# A nanobody on a cupin surface, step by step

The starting design was a nanobody modelled against a cupin type-2 domain-containing protein from Corynebacterium, with its binding loops laid across the target's strands and neighbouring loops.

Target sequence: MNPSIPGLTITELPESLARPETERRLPSTGRIFKAPGADIISFTFSPGQVLGDHHAPYPITVHCLIGEVDFAIGEDTIRMKEGTLLHLEEGITHHVQATADATEPATILVSLLTGGREAQQ

Starting nanobody: EVQLVESGGGLVQPGGSLRLSCAASDYNFDVYDMGWYRQAPGKGREFVAAILLGGIKLYADSVKGRFTISRDNSKNTVYLQMNSLRAEDTAVYYCAADESGRVNAEYWGQGTQVTVSS

Numbering runs sequentially along each chain, without an antibody scheme. Every structure and binding effect here came from computation rather than experiment.

In CDR1, Asp30 and Asp33 hydrogen-bonded to the target's Arg31 and Thr29, respectively. In CDR2, Leu53 rested on target Arg31 and Ile41, while Ile56 and Leu58 met the target loop around Leu51 to His54. Framework Phe47 lay against target Arg25, and Asp98 in CDR3 formed a salt bridge with target Arg24.

This was our first working design. Substitutions always refer to the nanobody.

## 1. Gly101 to Ser

Gly101, in CDR3, grazed the target's Gly30. The predicted change in binding was negligible, so the working design stayed. Serine brushed target Thr29, while the nanobody's Ser100 and Asn104 picked up packing on target Thr29 and Glu21, without evident benefit.

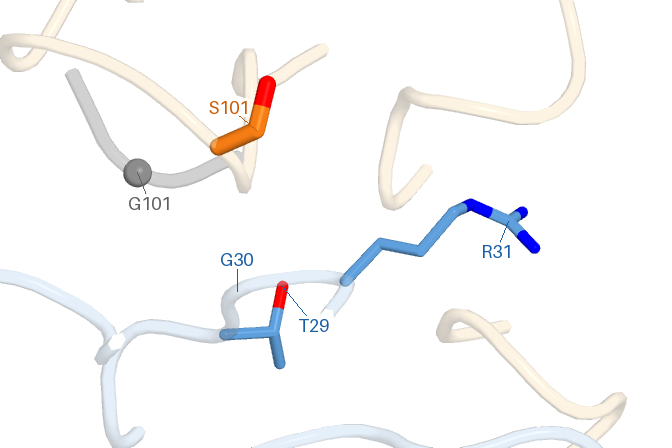
Gly101 to Ser beside target Thr29, Gly30 and Arg31, with old side chains gray, new ones orange and target residues blue. In every panel, a dashed line is a polar contact in that particular model; only those that persist from model to model count as bonds in the text.

## 2. Leu53 to Ser

Leu53 packed against the target's strand residues Arg31 and Ile41. Compared with the working design, the serine variant ranked lower for predicted binding and was dropped. It had no reliable pose. A small polar side chain probably could not cover isoleucine and the hydrocarbon stem of arginine as leucine had.

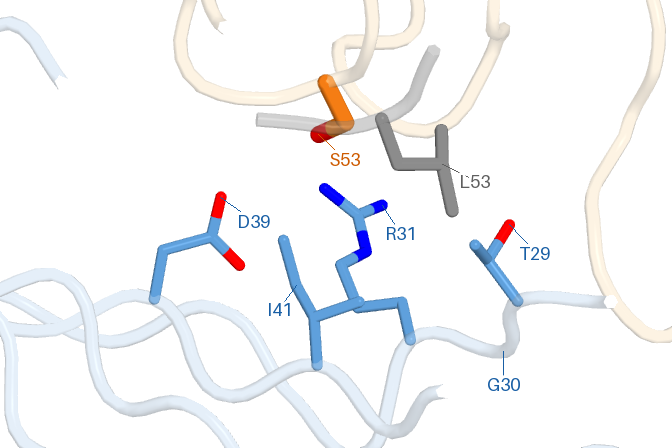
Leu53 to Ser near target Arg31 and Ile41.

## 3. Asp30 to Trp and Leu58 to Tyr

Asp30 hydrogen-bonded through its backbone to target Arg31, and Leu58 lay on target Leu26, Leu51 and Gly52. Together the substitutions produced a predicted loss in binding, and we kept neither. The complex could not be modelled confidently; either aromatic ring may have been too bulky.

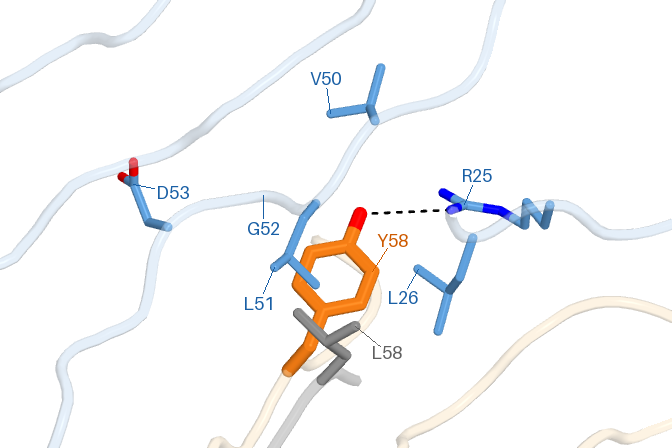
Leu58 to Tyr near target Leu26, Leu51 and Gly52.

## 4. Leu52 to Phe and Gly54 to Leu

In CDR2, Leu52 skimmed target Leu51, and Gly54 sat lightly by target Arg31, Ile41 and Leu112. Modelled binding came out weaker, and the working design stood. No dependable pose emerged. Both substitutions added volume, and light contact need not mean spare room.

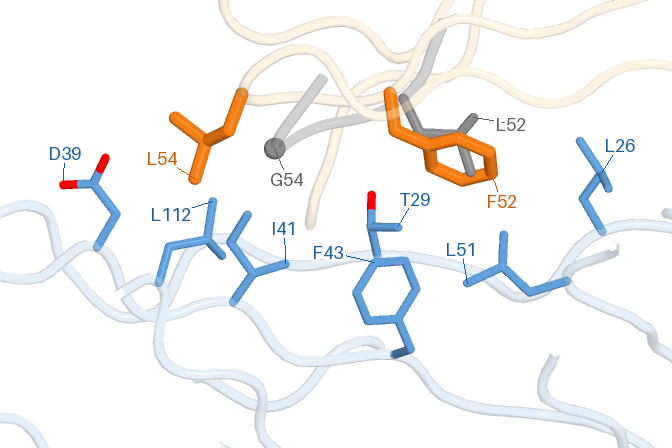
Leu52 to Phe and Gly54 to Leu near target Ile41, Leu51 and Leu112.

## 5. Asp33 to Leu, Gly54 to Met and Val103 to Thr

Asp33 packed on and hydrogen-bonded to target Thr29, Gly54 bordered target Ile41, and Val103 in CDR3 grazed target Arg19. This set loosened the predicted grip and was discarded. The pose was uncertain. Leucine cannot make aspartate's side-chain hydrogen bonds, and methionine may have crowded the strands, but neither was tested alone.

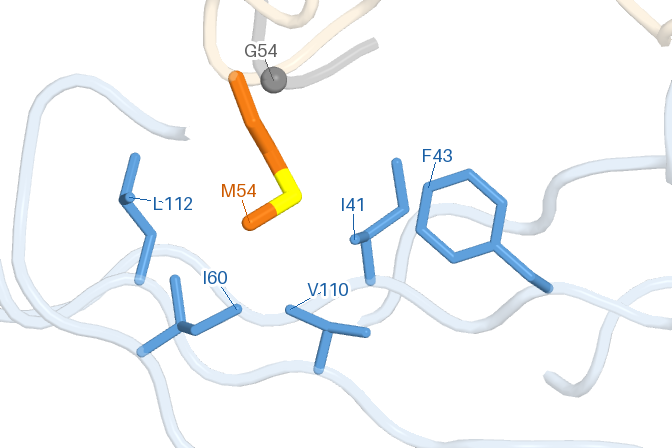
Gly54 to Met near target Ile41, Phe43 and Leu112.

## 6. Leu52 to Arg, Leu58 to Phe and Gly101 to Glu

Leu52 brushed target Leu51, Leu58 packed on that same leucine and its surroundings, and Gly101 skimmed target Gly30. Predicted binding decreased, and we moved on without them. With no trustworthy placement, the cause stayed open, though a charge beside target Leu51 or a ring at position 58 could have fitted poorly.

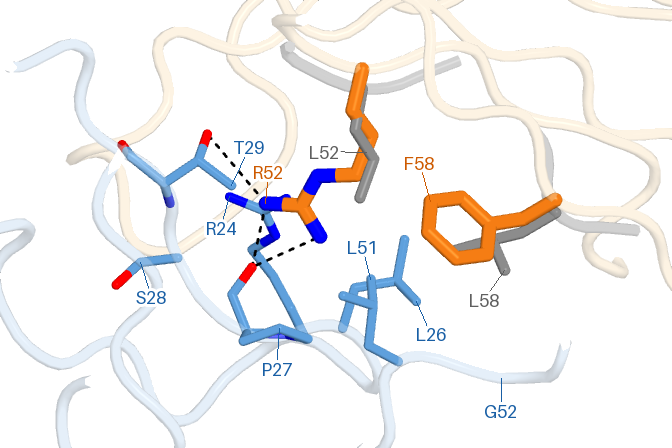
Leu52 to Arg and Leu58 to Phe near target Leu26, Leu51 and Gly52.

## 7. Ile56 to Arg, Lys57 to Arg and Leu58 to Met

Along CDR2, Ile56 rested on target His54, Lys57 just reached target Gln121, and Leu58 covered target Leu26, Leu51 and Gly52. The variant ranked below the working design for predicted binding and was set aside. Its position was unresolved. Trading branched hydrophobic side chains for long, flexible ones may have spoiled the fit.

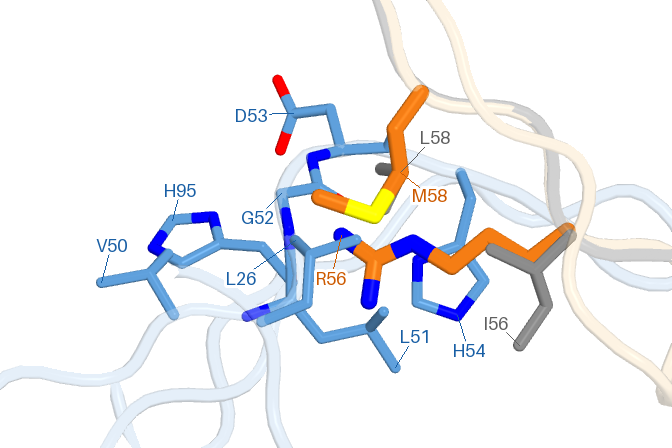
Ile56 to Arg and Leu58 to Met, laid onto the earlier design's pose, near target Leu26, Leu51 and His54.

## 8. Leu53 to Val, Lys57 to Tyr and Leu58 to Lys

Leu53 and Leu58 supplied packing around target Ile41 and Leu51, respectively, while Lys57 grazed target Gln121. The substitutions brought a computed loss in binding and were not kept. No convincing pose was found. Valine shortened one hydrophobic contact and lysine put charge into another, so either could have contributed.

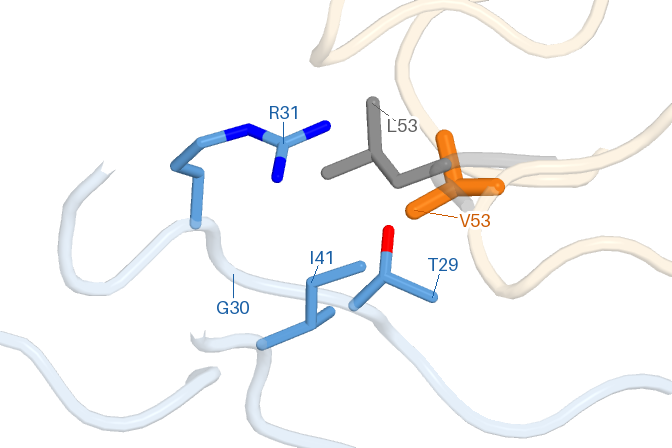
Leu53 to Val near target Arg31 and Ile41.

## 9. Leu58 to Ile and Val103 to Thr

Leu58 lay on target Leu26, Leu51 and Gly52, and Val103 only brushed target Arg19. Predicted binding came out stronger, and this became the working design.

Ile58 kept target Leu51 and Gly52 but exchanged Leu26 for His54. Thr103 packed on target Arg19 and made a backbone hydrogen bond to Glu21. Both substitutions roughly preserved size, suggesting a refinement of fit, although we could not divide the credit. Thr103 had also appeared in step 5, where its companions may have caused the loss.

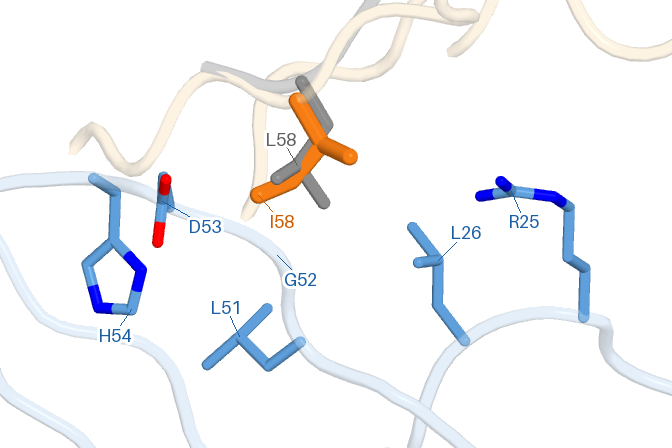
Leu58 to Ile near target Leu26, Leu51, Gly52 and His54.

## 10. Ile58 to Trp

Ile58 sat against target Leu51, Gly52 and His54. Tryptophan greatly loosened the modelled grip, so isoleucine stayed. The variant lacked a credible pose. This lone substitution suggested that the site could not accommodate a large ring, consistent with the earlier tyrosine and phenylalanine variants.

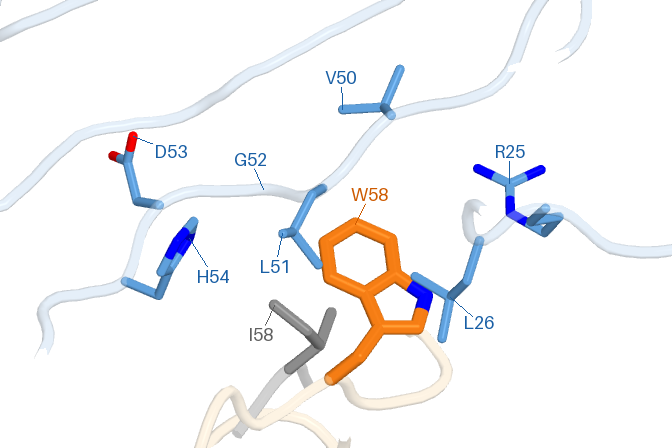
Ile58 to Trp near target Leu51, Gly52 and His54.

## 11. Asp30 to Glu, Asp98 to Thr and Asn104 to Gln

Asp30 made its backbone hydrogen bond to target Arg31, Asp98 paired with target Arg24, and Asn104 in CDR3 grazed target Glu21. Predicted binding increased greatly, and all three entered the working design.

Glu30 and Thr98 only brushed their arginines, so the salt bridge was gone. Gln104, however, packed on target Arg19 and Ser28 and hydrogen-bonded to Arg24 and the backbone of Thr29. The nanobody's Gly101 also gained a backbone-to-backbone hydrogen bond with target Arg19. Glutamine's extra methylene plausibly let its amide reach between loop and strand, though this step did not isolate it.

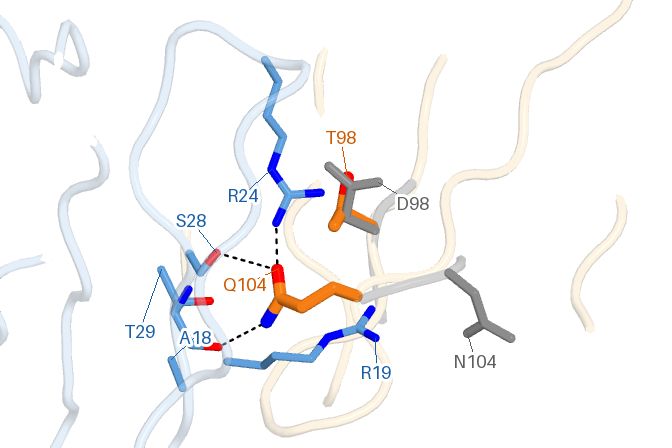
Asp98 to Thr and Asn104 to Gln, with the old binder laid onto the new pose, near target Arg19, Arg24, Ser28 and Thr29.

## 12. Glu30 to Asp, Thr98 to Ser and Ala105 to Lys

Glu30 and Thr98 lightly touched target Arg31 and Arg24, respectively; Ala105 in CDR3 had no steady partner. The variant ranked far below the working design for predicted binding and was dropped.

Asp30 regained its hydrogen bond to target Arg31 and added a salt bridge with Lys34. Ser98 hydrogen-bonded to target Arg24, and Lys105 made no lasting contact. Meanwhile, Gly101 and Gln104 lost their contacts with target Arg19, and Leu53 left target Gly30. Those losses apparently outweighed the new polar bonds.

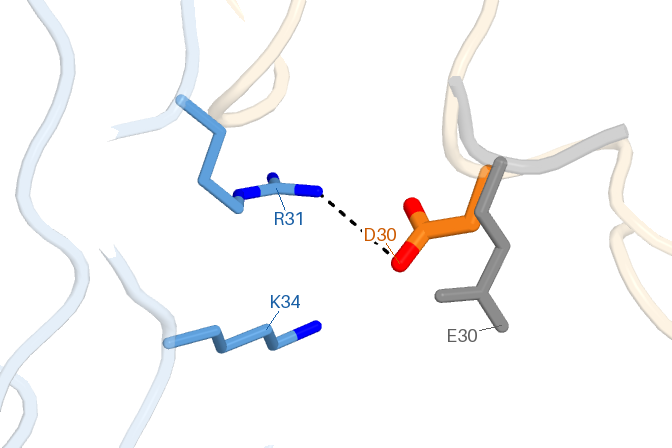
Glu30 to Asp near target Arg31 and Lys34.

## 13. Ile58 to Val, Arg102 to Tyr and Gln104 to Asn

Ile58 packed on target Leu51, Gly52 and His54. Arg102 hydrogen-bonded to the backbone of the target's helical Pro14 and Glu15, and through its own backbone to target Arg19. Gln104 linked target Arg19, Arg24, Ser28 and Thr29. The substitutions produced a predicted loss in binding and were left behind.

Val58 touched target Leu26 and Leu51. Tyr102 held target Arg19 but lost the helix, while Asn104 reached target Glu21 and the Arg19 backbone instead of Arg24 and Thr29. Phe47's packing and Gly101's bond to target Arg19 also disappeared. Shorter reach at any of the three positions might have mattered.

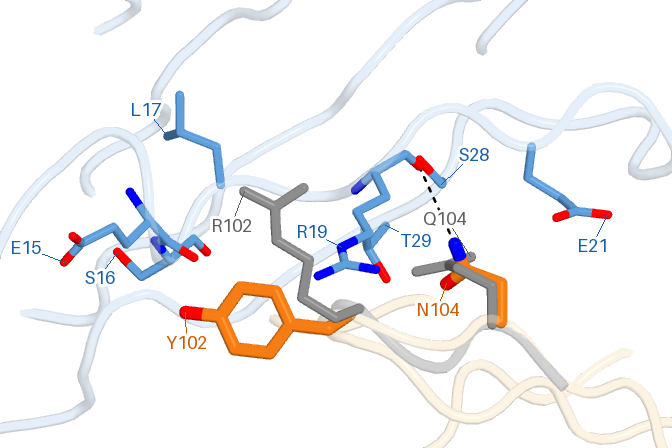
Arg102 to Tyr and Gln104 to Asn near target Glu15, Arg19, Glu21 and Thr29.

## 14. Leu53 to Pro and Arg102 to His

Leu53 now covered target Thr29, Gly30, Arg31 and Ile41, while Arg102 bonded to target Pro14, Glu15 and Arg19. Modelled binding came out much weaker, and the working design stood. No reliable pose remained. Proline may have reduced packing and distorted CDR2, and histidine lacks arginine's reach.

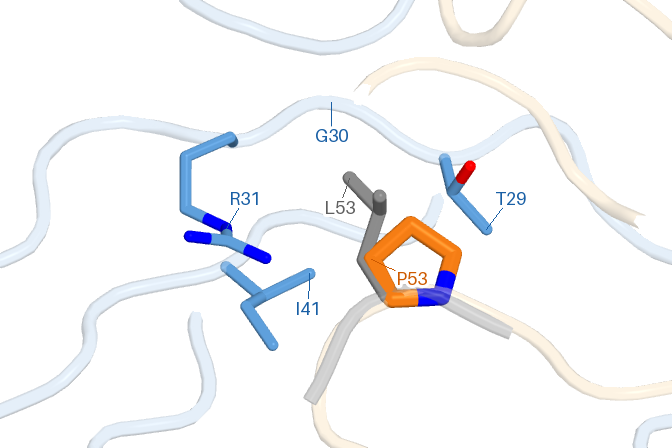
Leu53 to Pro near target Thr29, Gly30, Arg31 and Ile41.

## 15. Ala105 to Lys

Ala105 made no steady contact with the target. Lysine improved the predicted grip and joined the working design. It found no steady partner either, but neighbouring Glu106 now packed on target Arg24. The effect may have been indirect, through the shape of CDR3; the contacts did not settle this. The result also suggested that step 12's loss came from its other substitutions.

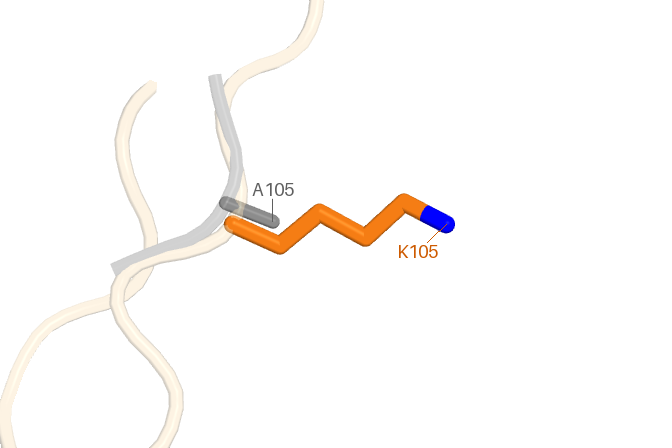
Ala105 to Lys, with no target residue close enough to be drawn.

## 16. Ile58 to Trp and Gly101 to Tyr

Ile58 lay on target Leu51, Gly52 and His54, and Gly101 bonded backbone to backbone with target Arg19 and Thr29. Predicted binding fell sharply, and we kept neither substitution. The complex had no dependable arrangement. Tryptophan alone had already been costly, so we could not tell what tyrosine added.

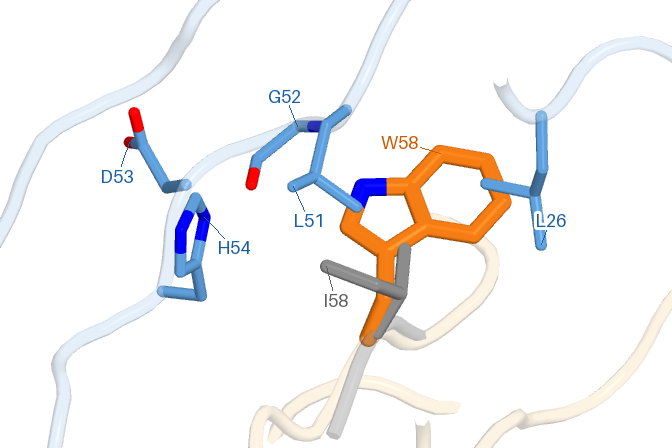
Ile58 to Trp near target Leu51, Gly52 and His54.

## 17. Leu52 to Val, Gly54 to Asn and Ser100 to Ile

All three made light contacts: Leu52 around target Phe43 and Leu51, Gly54 around target Asp39 and Ile41, and Ser100 along target Thr29 to Arg31. The variant ranked far lower for predicted binding and was discarded. Its pose was uncertain. Every replacement of Gly54 had accompanied a loss, hinting at tight space or a backbone shape that needs glycine, though none came alone.

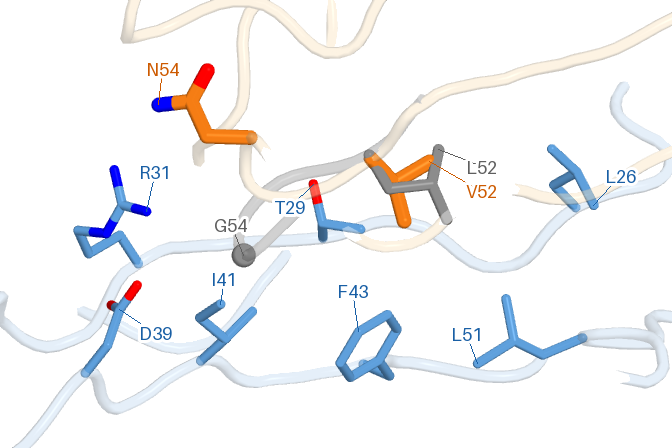
Leu52 to Val and Gly54 to Asn, laid onto the earlier design's pose, near target Asp39, Ile41, Phe43 and Leu51.

## 18. Asp33 to Val and Gln104 to Asn

Asp33 hydrogen-bonded to target Thr29. Gln104 packed on target Arg19, Glu21, Arg24 and Ser28, with hydrogen bonds to Arg24 and Thr29. The pair produced a large predicted loss in binding and was not carried forward.

Val33 merely grazed target Thr29, and Asn104 was left with a bond to the target's Arg19 backbone. Leu53, Ile56 and Ile58 each lost some packing. Removing both side-chain bonds to target Thr29 probably unsettled the wider interface.

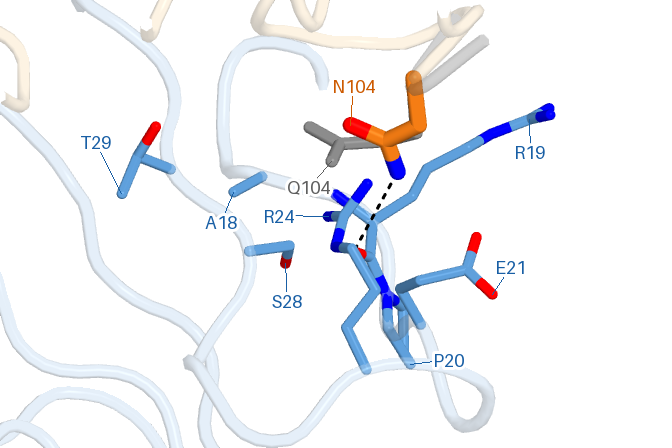
Gln104 to Asn near target Arg19, Arg24, Ser28 and Thr29.

## 19. Ala50 to Val, Ser100 to Asn and Gly101 to Trp

Ala50 in CDR2 brushed target Leu26, Ser100 skimmed target Thr29 to Arg31, and Gly101 made backbone bonds with target Arg19 and Thr29. Computed binding came out much weaker, and the working design stayed.

Val50 packed on target Leu26, Asn100 packed on target Ser28, and Glu30 gained a backbone bond to target Arg31. But Trp101 made only glancing contacts, Arg102 lost its bond to target Arg19, and Gln104 lost its bonds to target Arg24. Added bulk probably displaced CDR3, which would fit the earlier tolerance of small serine at position 101.

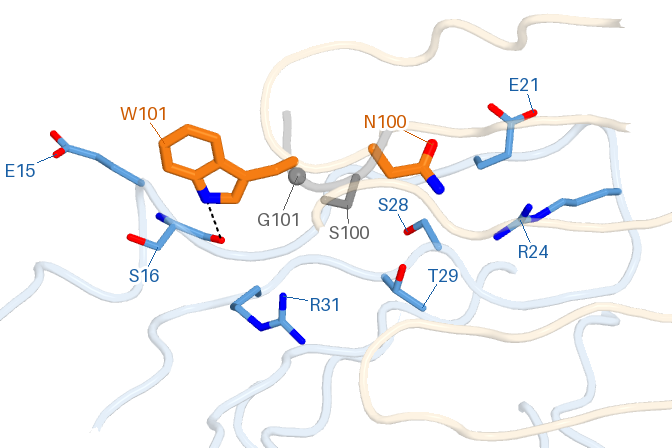
Ser100 to Asn and Gly101 to Trp near target Ser16, Arg24, Ser28 and Thr29.

## The final design and what this target wants

The best design overall came from step 15. It carried Glu30, Ile58, Thr98, Thr103, Gln104 and Lys105, with a confidently modelled interface and far stronger predicted binding than the start.

Final nanobody: EVQLVESGGGLVQPGGSLRLSCAASDYNFEVYDMGWYRQAPGKGREFVAAILLGGIKIYADSVKGRFTISRDNSKNTVYLQMNSLRAEDTAVYYCAATESGRTQKEYWGQGTQVTVSS

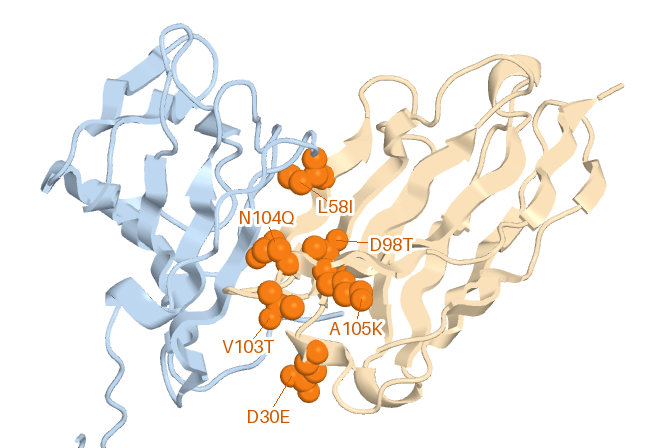
The whole final complex, with the target pale blue, the nanobody pale orange and side chains that differ from the start as orange spheres.

The predictions favored branched hydrophobic side chains in CDR2: Leu53 over target Thr29 to Arg31 and Ile41, Ile56 on target Phe43 and His54, and Ile58 against target Leu51, Gly52 and His54. Framework Phe47 added aromatic packing on target Arg25 and Leu26.

They also favored a polar network around target Arg19, Arg24 and Thr29. The nanobody's Gly101, Arg102 and Thr103 bonded to Arg19 through their backbones, the long amide of Gln104 reached Arg24 and Thr29, Asp33 held Thr29, and Glu106 formed a salt bridge with Arg24. Lysine was preferred to alanine at position 105 despite having no steady contact.

The clearest things to avoid were serine at nanobody position 53 and tryptophan at 58. Combined substitutions also argued, less directly, against replacing Gly54, putting bulk at 101, making Asp33 hydrophobic or shortening Gln104. Overall, the predictions favored a closely seated CDR3 over extra salt bridges or packing gained at its expense.